Editing an antibody Fv against a Rhizobium integrase

The target was an integrase from Rhizobium, possibly just one domain of it. Its site consisted mainly of strands and loops, mixing charged side chains with hydrophobic ones.

Target sequence: MSNPLTWRDDIYRRLAKSGAVDVGAVYPPKAGGRLWRWRIWLTASGTKAEGTSGTEAEAQRRVEERFQQFLTAASLSPSGSD

Starting heavy and light chains: VH: QVQLQESGPGLVAPSQSLSITCTVSGFSLTDRYVNWVRQPPGKGLEWLGMINNDGSTSYNSALKSRLSISKDNSKSQVFLKMNSLHTDDTARYYCARSIFSGLDYWGQGTTLTVSS VL: DIVLTQSPASLSASVGETVTITCRASGNIDSRLAWYQQKQGKSPQLLVYYASNLADGVPSRFSGSGSGTQYSLKINSLQPDDFGSYYCQHSYKHPFTFGGGTKLEIK

Here is the predicted structure of the unmutated complex.
């Protein structure tokens, strides 16, 4: 598993999916703003579950980073043995 | 590239049923929502309904009793069926794809005329 | 159902002018509003999504704004290609209704 998340368009957001499960989202800037918003529903203890970014790509990257941190904390890493 | 293309019967008599097919390419129906919109001659746009990626549907409340939307993901087709046609159903019918609270790609539309 | 009221219903303007079209919702739509342009005999084309984001390929002389129940589309420095009809649409809750349209005519 090189990248466990795929991205699917929704009515007002893009959803991050792990297989059939929705795990997070990114949202376009609201009127008058310039920042994308991101959110993840599965987090490692002590990590932020939401934030902002200057671009959609960066917002997606934030969600992917948080999901990887979750996988590591939950001992679900795709390749963990040496 | 994303494309949507409608095909339908063109001319139908009152009280009969309409069936229009939207064939899509450049995206998967499991990833995106498709909407149906109509426009009577010289008039504005009217939302008819949509089908979600999981196959669930929502309809214009005034037309709900006469509308049915379905899809075949493997054939990349979305279907609009409307029963009990009236002359007021004469319009150009469009299918369109959703993105971020907008419809970013539209078909060219197909004209339905309901006349005896 | 949420009703969208566009104004004006029609509008004449010259090339080079700036125009503003408004869309008022009968209830809060939380910026889930799109603007479309439709030229005579053509399919609608997306201009703005989520109230203020330009669709790909749309010139920067178009801009959308607003929140809550009041939204606007502004077209700076009108070009000949901008004449046609404009529609707003919300996607806050079903049904996803359209405004009645605004016809923008030359002169």
């Amino acid at each position: 598993m090189s990248n466990p998340l795929t991205w699917r368009d929704d009515i007002y957001r893009r959803l991050a999916k792990s297989g059939a499960v929705d795990v997070g989202a990114v949202y376009p800037p609201k009127a008058g703003g310039r920042l994308w918003r991101w959110r993840i529903w599965l987090t490692a203890s002590g990590t932020k579950a939401e934030g902002t970014s200057g671009t959609e790509a960066e917002a997606q990257r934030r969600v992917e980073e948080r999901f990887q941190q979750f996988l590591t904390a939950a001992s679900l890493s795709p390749s963990g043995s040496d | 590239q994303v494309q949507l293309q409608e095909s339908g019967p063109g001319l139908v008599a009152p009280s009969q049923s309409l069936s229009i097919t939207c064939t899509v390419s450049g995206f998967s129906l499991t990833d995106r929502y498709v909407n149906w919109v109509r426009q009577p001659p010289g008039k504005g746009l009217e939302w008819l309904g949509m089908i979600n990626n999981d196959g669930s549907t929502s309809y214009n409340s005034a037309l709900k009793s006469r509308l049915s939307i379905s899809k075949d993901n493997s054939k990349s087709q979305v279907f609009l069926k409307m029963n009990s046609l009236h002359t007021d159903d004469t319009a150009r019918y469009y299918c369109a794809r959703s993105i971020f609270s907008g419809l970013d790609y539209w078909g060219q539309g197909t004209t339905l005329t309901v006349s005896s | 159902d949420i009703v969208l009221t566009q104004s004006p219903a029609s509008l004449s303007a010259s090339v080079g002018e700036t125009v503003t079209i408004t869309c008022r919702a009968s209830g809060n739509i939380d910026s889930r509003l799109a603007w479309y342009q439709q030229k005579q005999g053509k399919s609608p084309q997306l201009l703005v999504y989520y109230a203020s984001n330009l669709a790909d390929g749309v010139p920067s002389r178009f801009s959308g704004s607003g929140s809550g129940t009041q939204y606007s589309l502004k077209i700076n420095s009108l070009q000949p290609d901008d004449f046609g009809s404009y529609y707003c649409q919300h996607s806050y809750k079903h049904p996803f209704t359209f405004g009645g349209g605004t016809k923008l005519e030359i002169k």

Residues are numbered sequentially along each chain, not by an antibody scheme. All structures were computed, and each outcome came from comparing predicted interfaces, not from measurement. Each round was built on the incumbent, the best design so far.

Round one put asparagine in place of heavy Tyr33, which hydrogen-bonded to target Asp10 and lay against Asp10 and Ile11. The predicted advantage in binding went to the incumbent. The variant could not be placed reliably, perhaps because this loop needed the ring's reach.

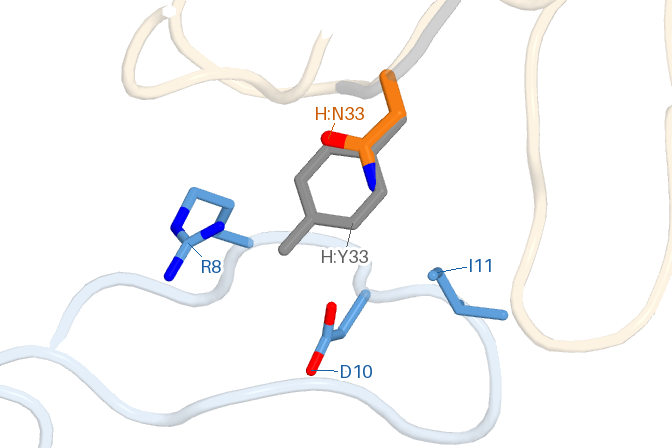
Asparagine (orange) in place of heavy Tyr33 (gray), overlaid on the earlier pose, with target Arg8, Asp10 and Ile11 (blue). Each close-up shows one of several predicted models, with close polar atoms joined by dashes; the description keeps to bonds found in a majority of the models.

Round two put leucine in place of heavy Thr30, serine in place of heavy Arg32 and threonine in place of heavy Tyr33. Thr30 had grazed target Arg8, Arg32 had rested on Asp9 near the like-charged Arg14, and Tyr33 had met Asp10 and Ile11. The computed outcome for binding was a loss. The pose was uncertain, and no single edit could be blamed.

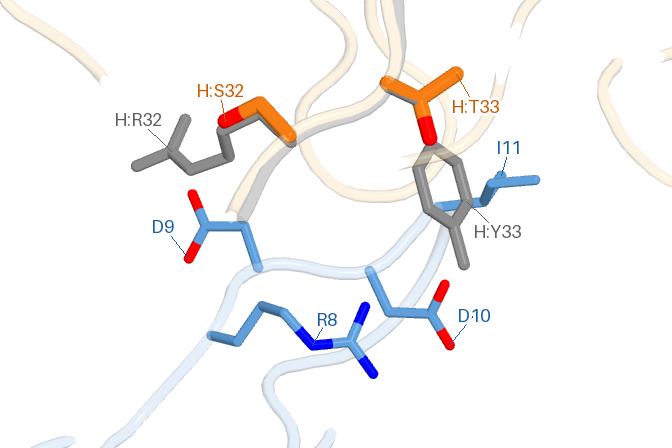
Serine in place of heavy Arg32 and threonine in place of heavy Tyr33, overlaid on the earlier pose, with target Arg8 through Ile11.

Round three put asparagine in place of light Asp30, which just brushed target Lys30. Given this edit, the binder was expected to bind worse. No dependable pose emerged, though neutralizing the aspartate may have removed an attraction to the lysine.

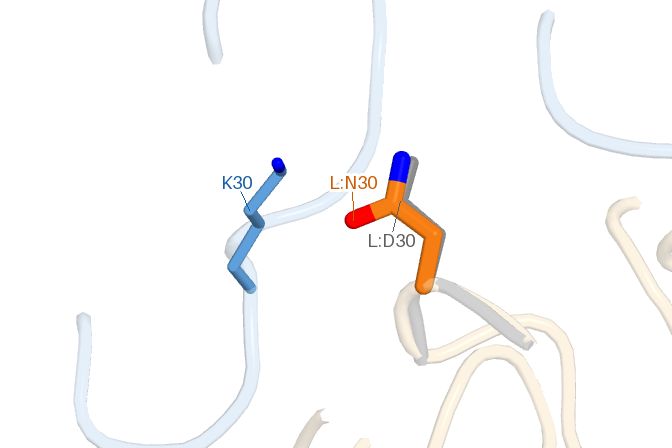
Asparagine in place of light Asp30, overlaid on the earlier pose, with target Lys30.

Round four put methionine in place of light Ser52, which sat against target Ala31. The complex was predicted to be less stable. Its geometry was unresolved, but a long side chain may have been hard to fit beside that target loop.

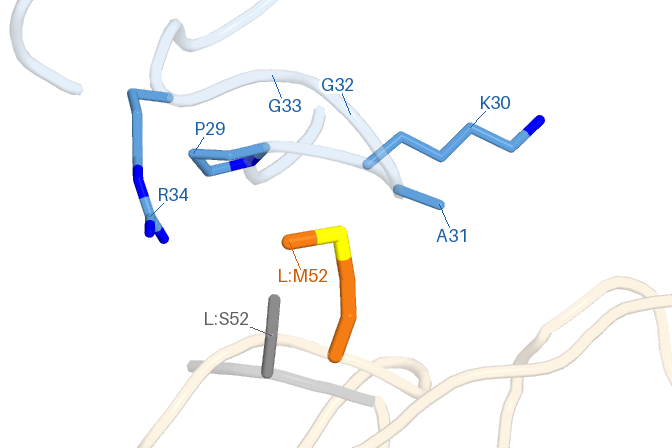
Methionine in place of light Ser52, with target Pro29 through Arg34.

Round five put leucine in place of heavy Asp31, tyrosine in place of heavy Phe100 and arginine in place of light Asn53. Asp31 had skimmed target Arg8 and Asp9, and light Asn53 had hydrogen-bonded to the Pro29 backbone. Phe100 had made a backbone hydrogen bond with target Ile11 and nestled among Arg13, Arg14, Pro28 and Trp36. The variant was modelled as attaching less firmly than the incumbent. It lacked a trustworthy pose, so contacts offered no explanation.

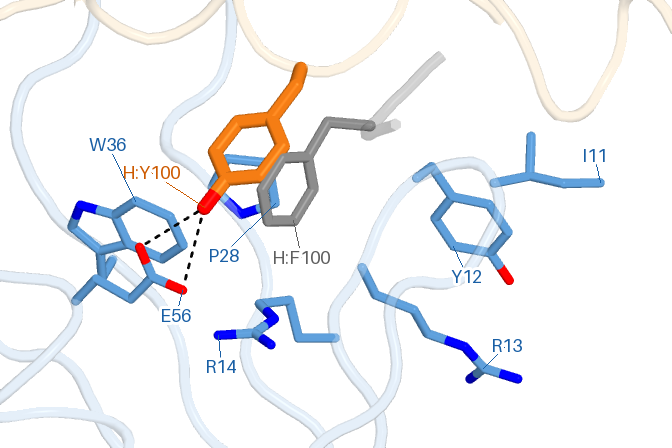
Tyrosine in place of heavy Phe100, with target Ile11 through Arg14, Pro28, Trp36 and Glu56.

Round six put alanine in place of heavy Arg32, leucine in place of heavy Phe100 and aspartate in place of heavy Ser101. Arg32 had touched target Asp9, Phe100 had occupied the pocket by Trp36, and Ser101 had bonded backbone to backbone with Ile11. Engagement was predicted to be impaired. The model gave no firm placement; losing the ring or adding a charge near Ile11 could each have hurt.

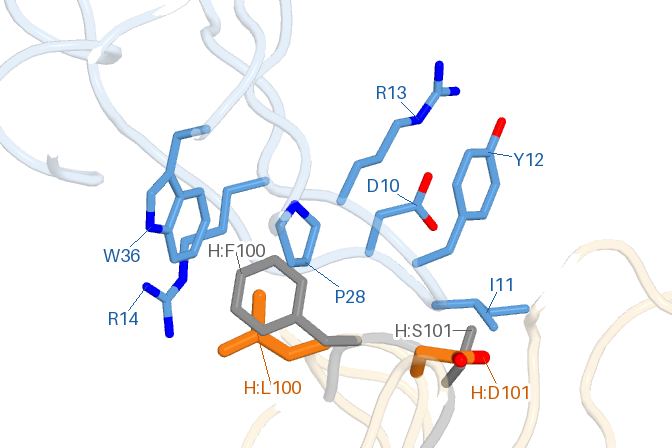
Leucine in place of heavy Phe100 and aspartate in place of heavy Ser101, overlaid on the earlier pose, with target Asp10 through Arg14, Pro28 and Trp36.

Round seven put lysine in place of heavy Ile99, which made only glancing contact with target Asp9, Ile11 and Arg14. The predicted advantage went to the variant, which became the incumbent. Lys99 itself merely brushed Ile11, but heavy Asp31 gained a salt bridge to target Arg14, while heavy Tyr33 stopped resting on Asp10. The benefit may have come indirectly, through a resettling of the neighbouring loop.

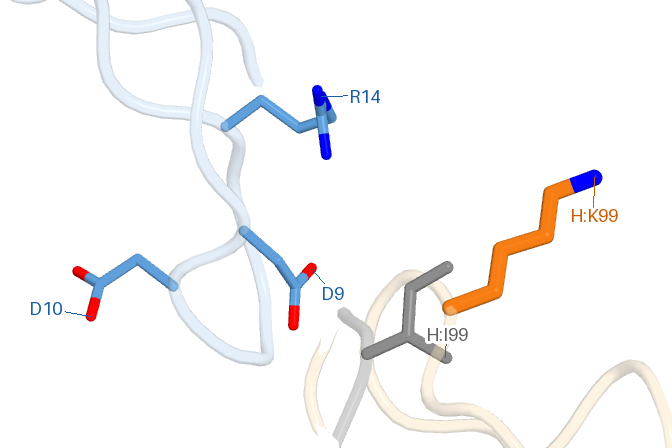
Lysine in place of heavy Ile99, with target Asp9, Asp10 and Arg14.

Round eight again put asparagine in place of heavy Tyr33, which now hydrogen-bonded to the target Asp9 backbone and leaned on Asp9 and Ile11. The computed outcome was a large loss. With no credible pose for the variant, the tyrosine appeared to be an anchor in this setting.

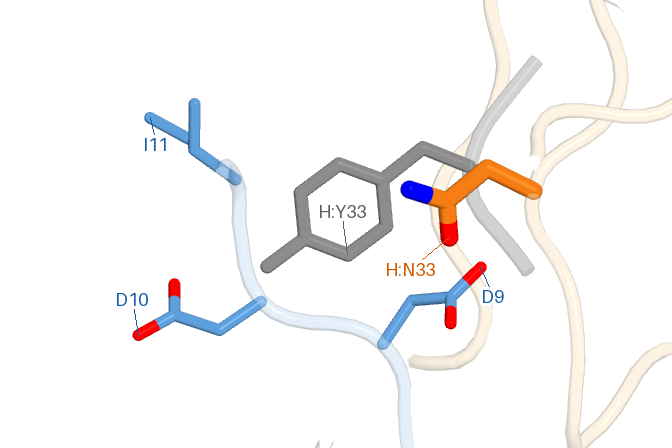
Asparagine in place of heavy Tyr33, with target Asp9, Asp10 and Ile11.

Round nine put asparagine in place of heavy Asp31, tyrosine in place of heavy Arg32 and leucine in place of heavy Ser98. Asp31 had a backbone hydrogen bond with target Asp9 and its salt bridge to Arg14. Arg32 had a salt bridge to Asp9 but lay near Arg14, and Ser98 hardly reached Asp9. The variant was expected to bind better, and all three edits were carried forward.

Asn31 kept the backbone bond, Tyr32 settled against target Arg14, and Leu98 met Ile11. Heavy Lys99 gained a salt bridge to target Glu56, while heavy Asn53 lost a hydrogen bond to the Asp9 backbone. Relieved charge repulsion and added hydrophobic contact plausibly outweighed the two lost salt bridges, though the credit could not be divided.

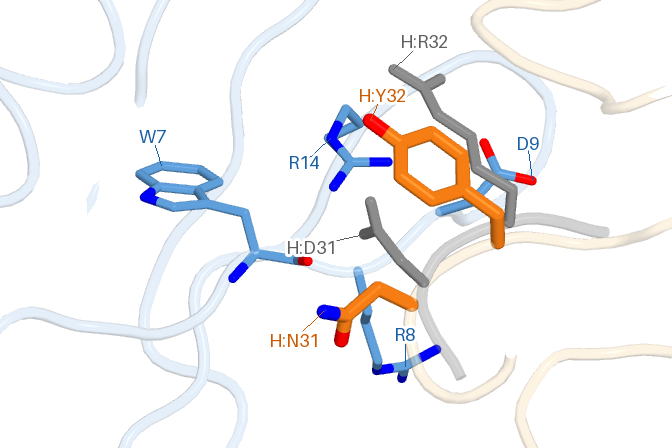
Asparagine in place of heavy Asp31 and tyrosine in place of heavy Arg32, with target Trp7, Arg8, Asp9 and Arg14.

Round ten put tryptophan in place of heavy Tyr33, phenylalanine in place of heavy Leu98 and asparagine in place of heavy Phe100. Tyr33 had touched target Asp9 and Ile11, Leu98 had touched Ile11, and Phe100 had filled its pocket, now including Glu56. The complex was predicted to be far less stable. No reliable pose was found; crowding around Ile11 and an underfilled pocket were both possible causes.

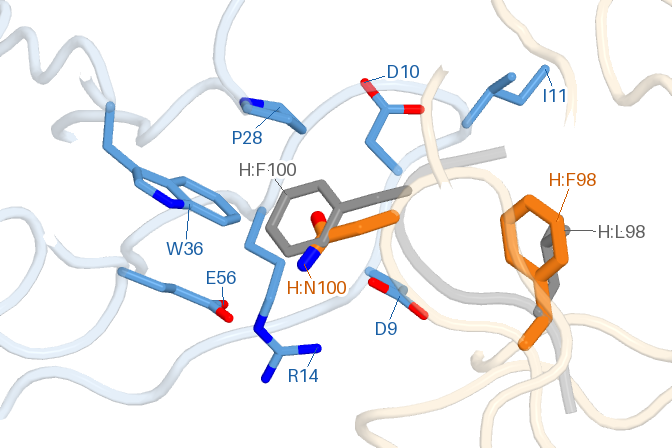
Asparagine in place of heavy Phe100 and phenylalanine in place of heavy Leu98, with target Asp9 through Ile11, Arg14, Pro28, Trp36 and Glu56.

Round eleven put proline in place of heavy Tyr32, tryptophan in place of heavy Phe100 and isoleucine in place of heavy Ser101. Tyr32 had lain on target Arg14, while Phe100, in its pocket, and Ser101 had both bonded to the Ile11 backbone. The variant was modelled as attaching much less firmly. Its placement was uncertain, but proline's rigidity or the added bulk might have distorted the loops.

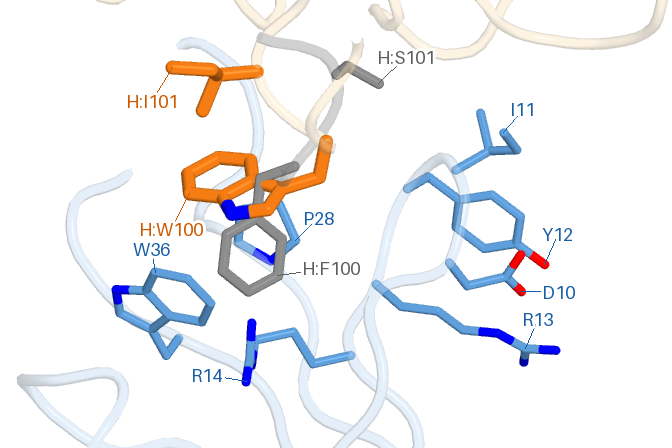
Tryptophan in place of heavy Phe100 and isoleucine in place of heavy Ser101, with target Asp10 through Arg14, Pro28 and Trp36.

Round twelve put alanine in place of heavy Tyr32, whose ring lay on target Arg14. Predicted engagement was roughly preserved, and the incumbent stayed. Ala32 made no lasting contact, and heavy Lys99 lost its bridge to target Glu56. Heavy Asn31 rearranged its contacts with target Asp9, and heavy Tyr33 traded contact with Asp9 for a hydrogen bond to Asp10. The ring thus seemed dispensable, with its neighbours compensating.

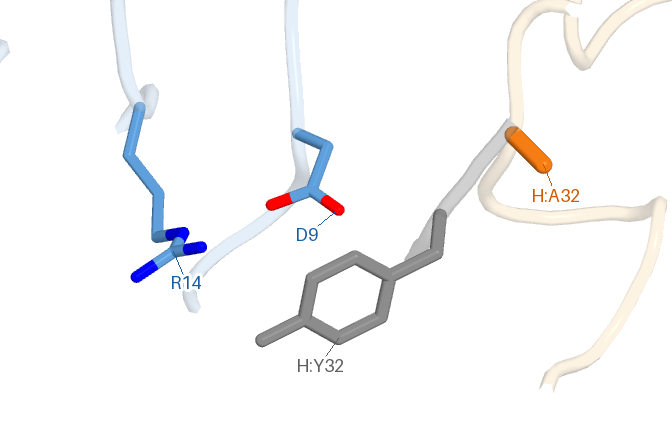
Alanine in place of heavy Tyr32, with target Asp9 and Arg14.

Round thirteen once more put asparagine in place of heavy Tyr33, which rested on target Asp9 and Ile11. The predicted advantage went to the variant, making it the incumbent. Asn33 hydrogen-bonded to Asp9 and sat against it. Heavy Asn31 gained contact with target Trp7, heavy Met50 with Ile11, and heavy Asn53 with Arg8.

Only the edits from round nine separated this result from round eight. Perhaps Leu98 now covered Ile11, making the ring unnecessary, while the removal of Arg32 left Asp9 free for a new partner.

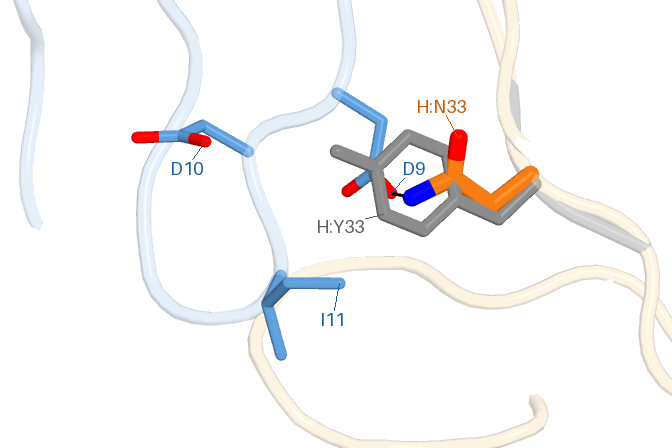
Asparagine in place of heavy Tyr33, with target Asp9, Asp10 and Ile11.

Round fourteen put threonine in place of heavy Asn53, which leaned on target Arg8 and again hydrogen-bonded to the Asp9 backbone. The computed outcome was about a wash, so the incumbent stayed. Thr53 scarcely reached either residue, suggesting that those contacts contributed little.

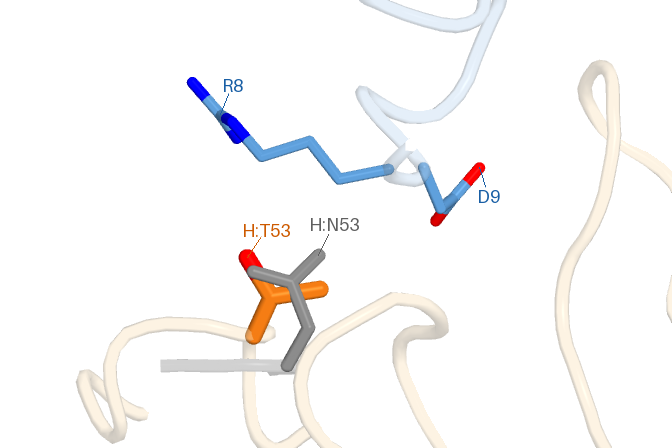
Threonine in place of heavy Asn53, with target Arg8 and Asp9.

Round fifteen put phenylalanine in place of heavy Tyr32, tryptophan in place of heavy Leu98 and tryptophan in place of heavy Phe100. Tyr32 had touched target Arg14, Leu98 had touched Ile11, and Phe100 had held its pocket and its backbone bond to Ile11. The variant was expected to bind far worse.

Phe32 kept the Arg14 contact, and Trp98 lay on Ile11 and hydrogen-bonded to its backbone. Trp100 spread onto target Tyr12, Val26 and Tyr27 but lost the backbone bond. Heavy Asn33 no longer rested on Asp9, nor light Tyr50 on Tyr12. The larger rings may have pushed the interface out of register despite touching more of the target.

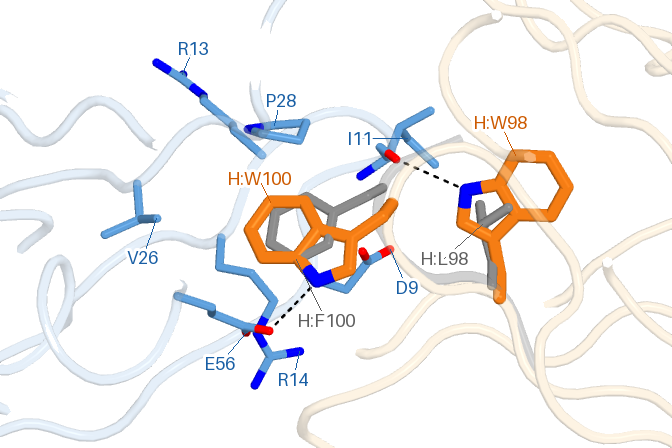
Tryptophan in place of both heavy Leu98 and heavy Phe100, with target Asp9, Ile11, Arg13, Arg14, Val26, Pro28 and Glu56.

The best design overall came from round thirteen, with a confidently modelled interface and far better predicted binding than the start. It carried heavy Asn31, Tyr32, Asn33, Leu98 and Lys99, with the light chain unchanged.

Final heavy and light chains: VH: QVQLQESGPGLVAPSQSLSITCTVSGFSLTNYNVNWVRQPPGKGLEWLGMINNDGSTSYNSALKSRLSISKDNSKSQVFLKMNSLHTDDTARYYCARLKFSGLDYWGQGTTLTVSS VL: DIVLTQSPASLSASVGETVTITCRASGNIDSRLAWYQQKQGKSPQLLVYYASNLADGVPSRFSGSGSGTQYSLKINSLQPDDFGSYYCQHSYKHPFTFGGGTKLEIK

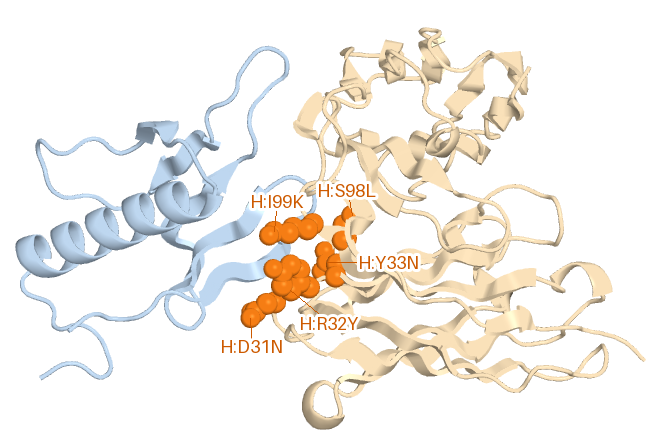
The whole final complex, with the target pale blue, the binder pale orange and the side chains that differ from the start as orange spheres.

The predictions favored a binder centred on target Ile11, with backbone hydrogen bonds from heavy Phe100 and Ser101 and hydrophobic cover from heavy Leu98, heavy Met50 and light Phe96. Phenylalanine suited the pocket among target Arg13, Arg14, Pro28, Trp36 and Glu56; every variant replacing it fared worse, though it was never edited alone. Lysine was favored at heavy 99, within reach of Glu56. Beside target Arg14, heavy 32 could be neutral, whether large or small. Target Asp9 was best met by asparagines at heavy 31 and 33, but Asn33 helped only after positions 31, 32 and 98 had changed.

On the light chain, the predictions favored keeping Asp30 near target Lys30 and a small residue at 52 against Ala31, alongside the existing contacts with Tyr12, Pro28 and Pro29. They argued against piling bulky rings into heavy 98 and 100, and against assuming that an edit would behave the same way once its neighbours had changed.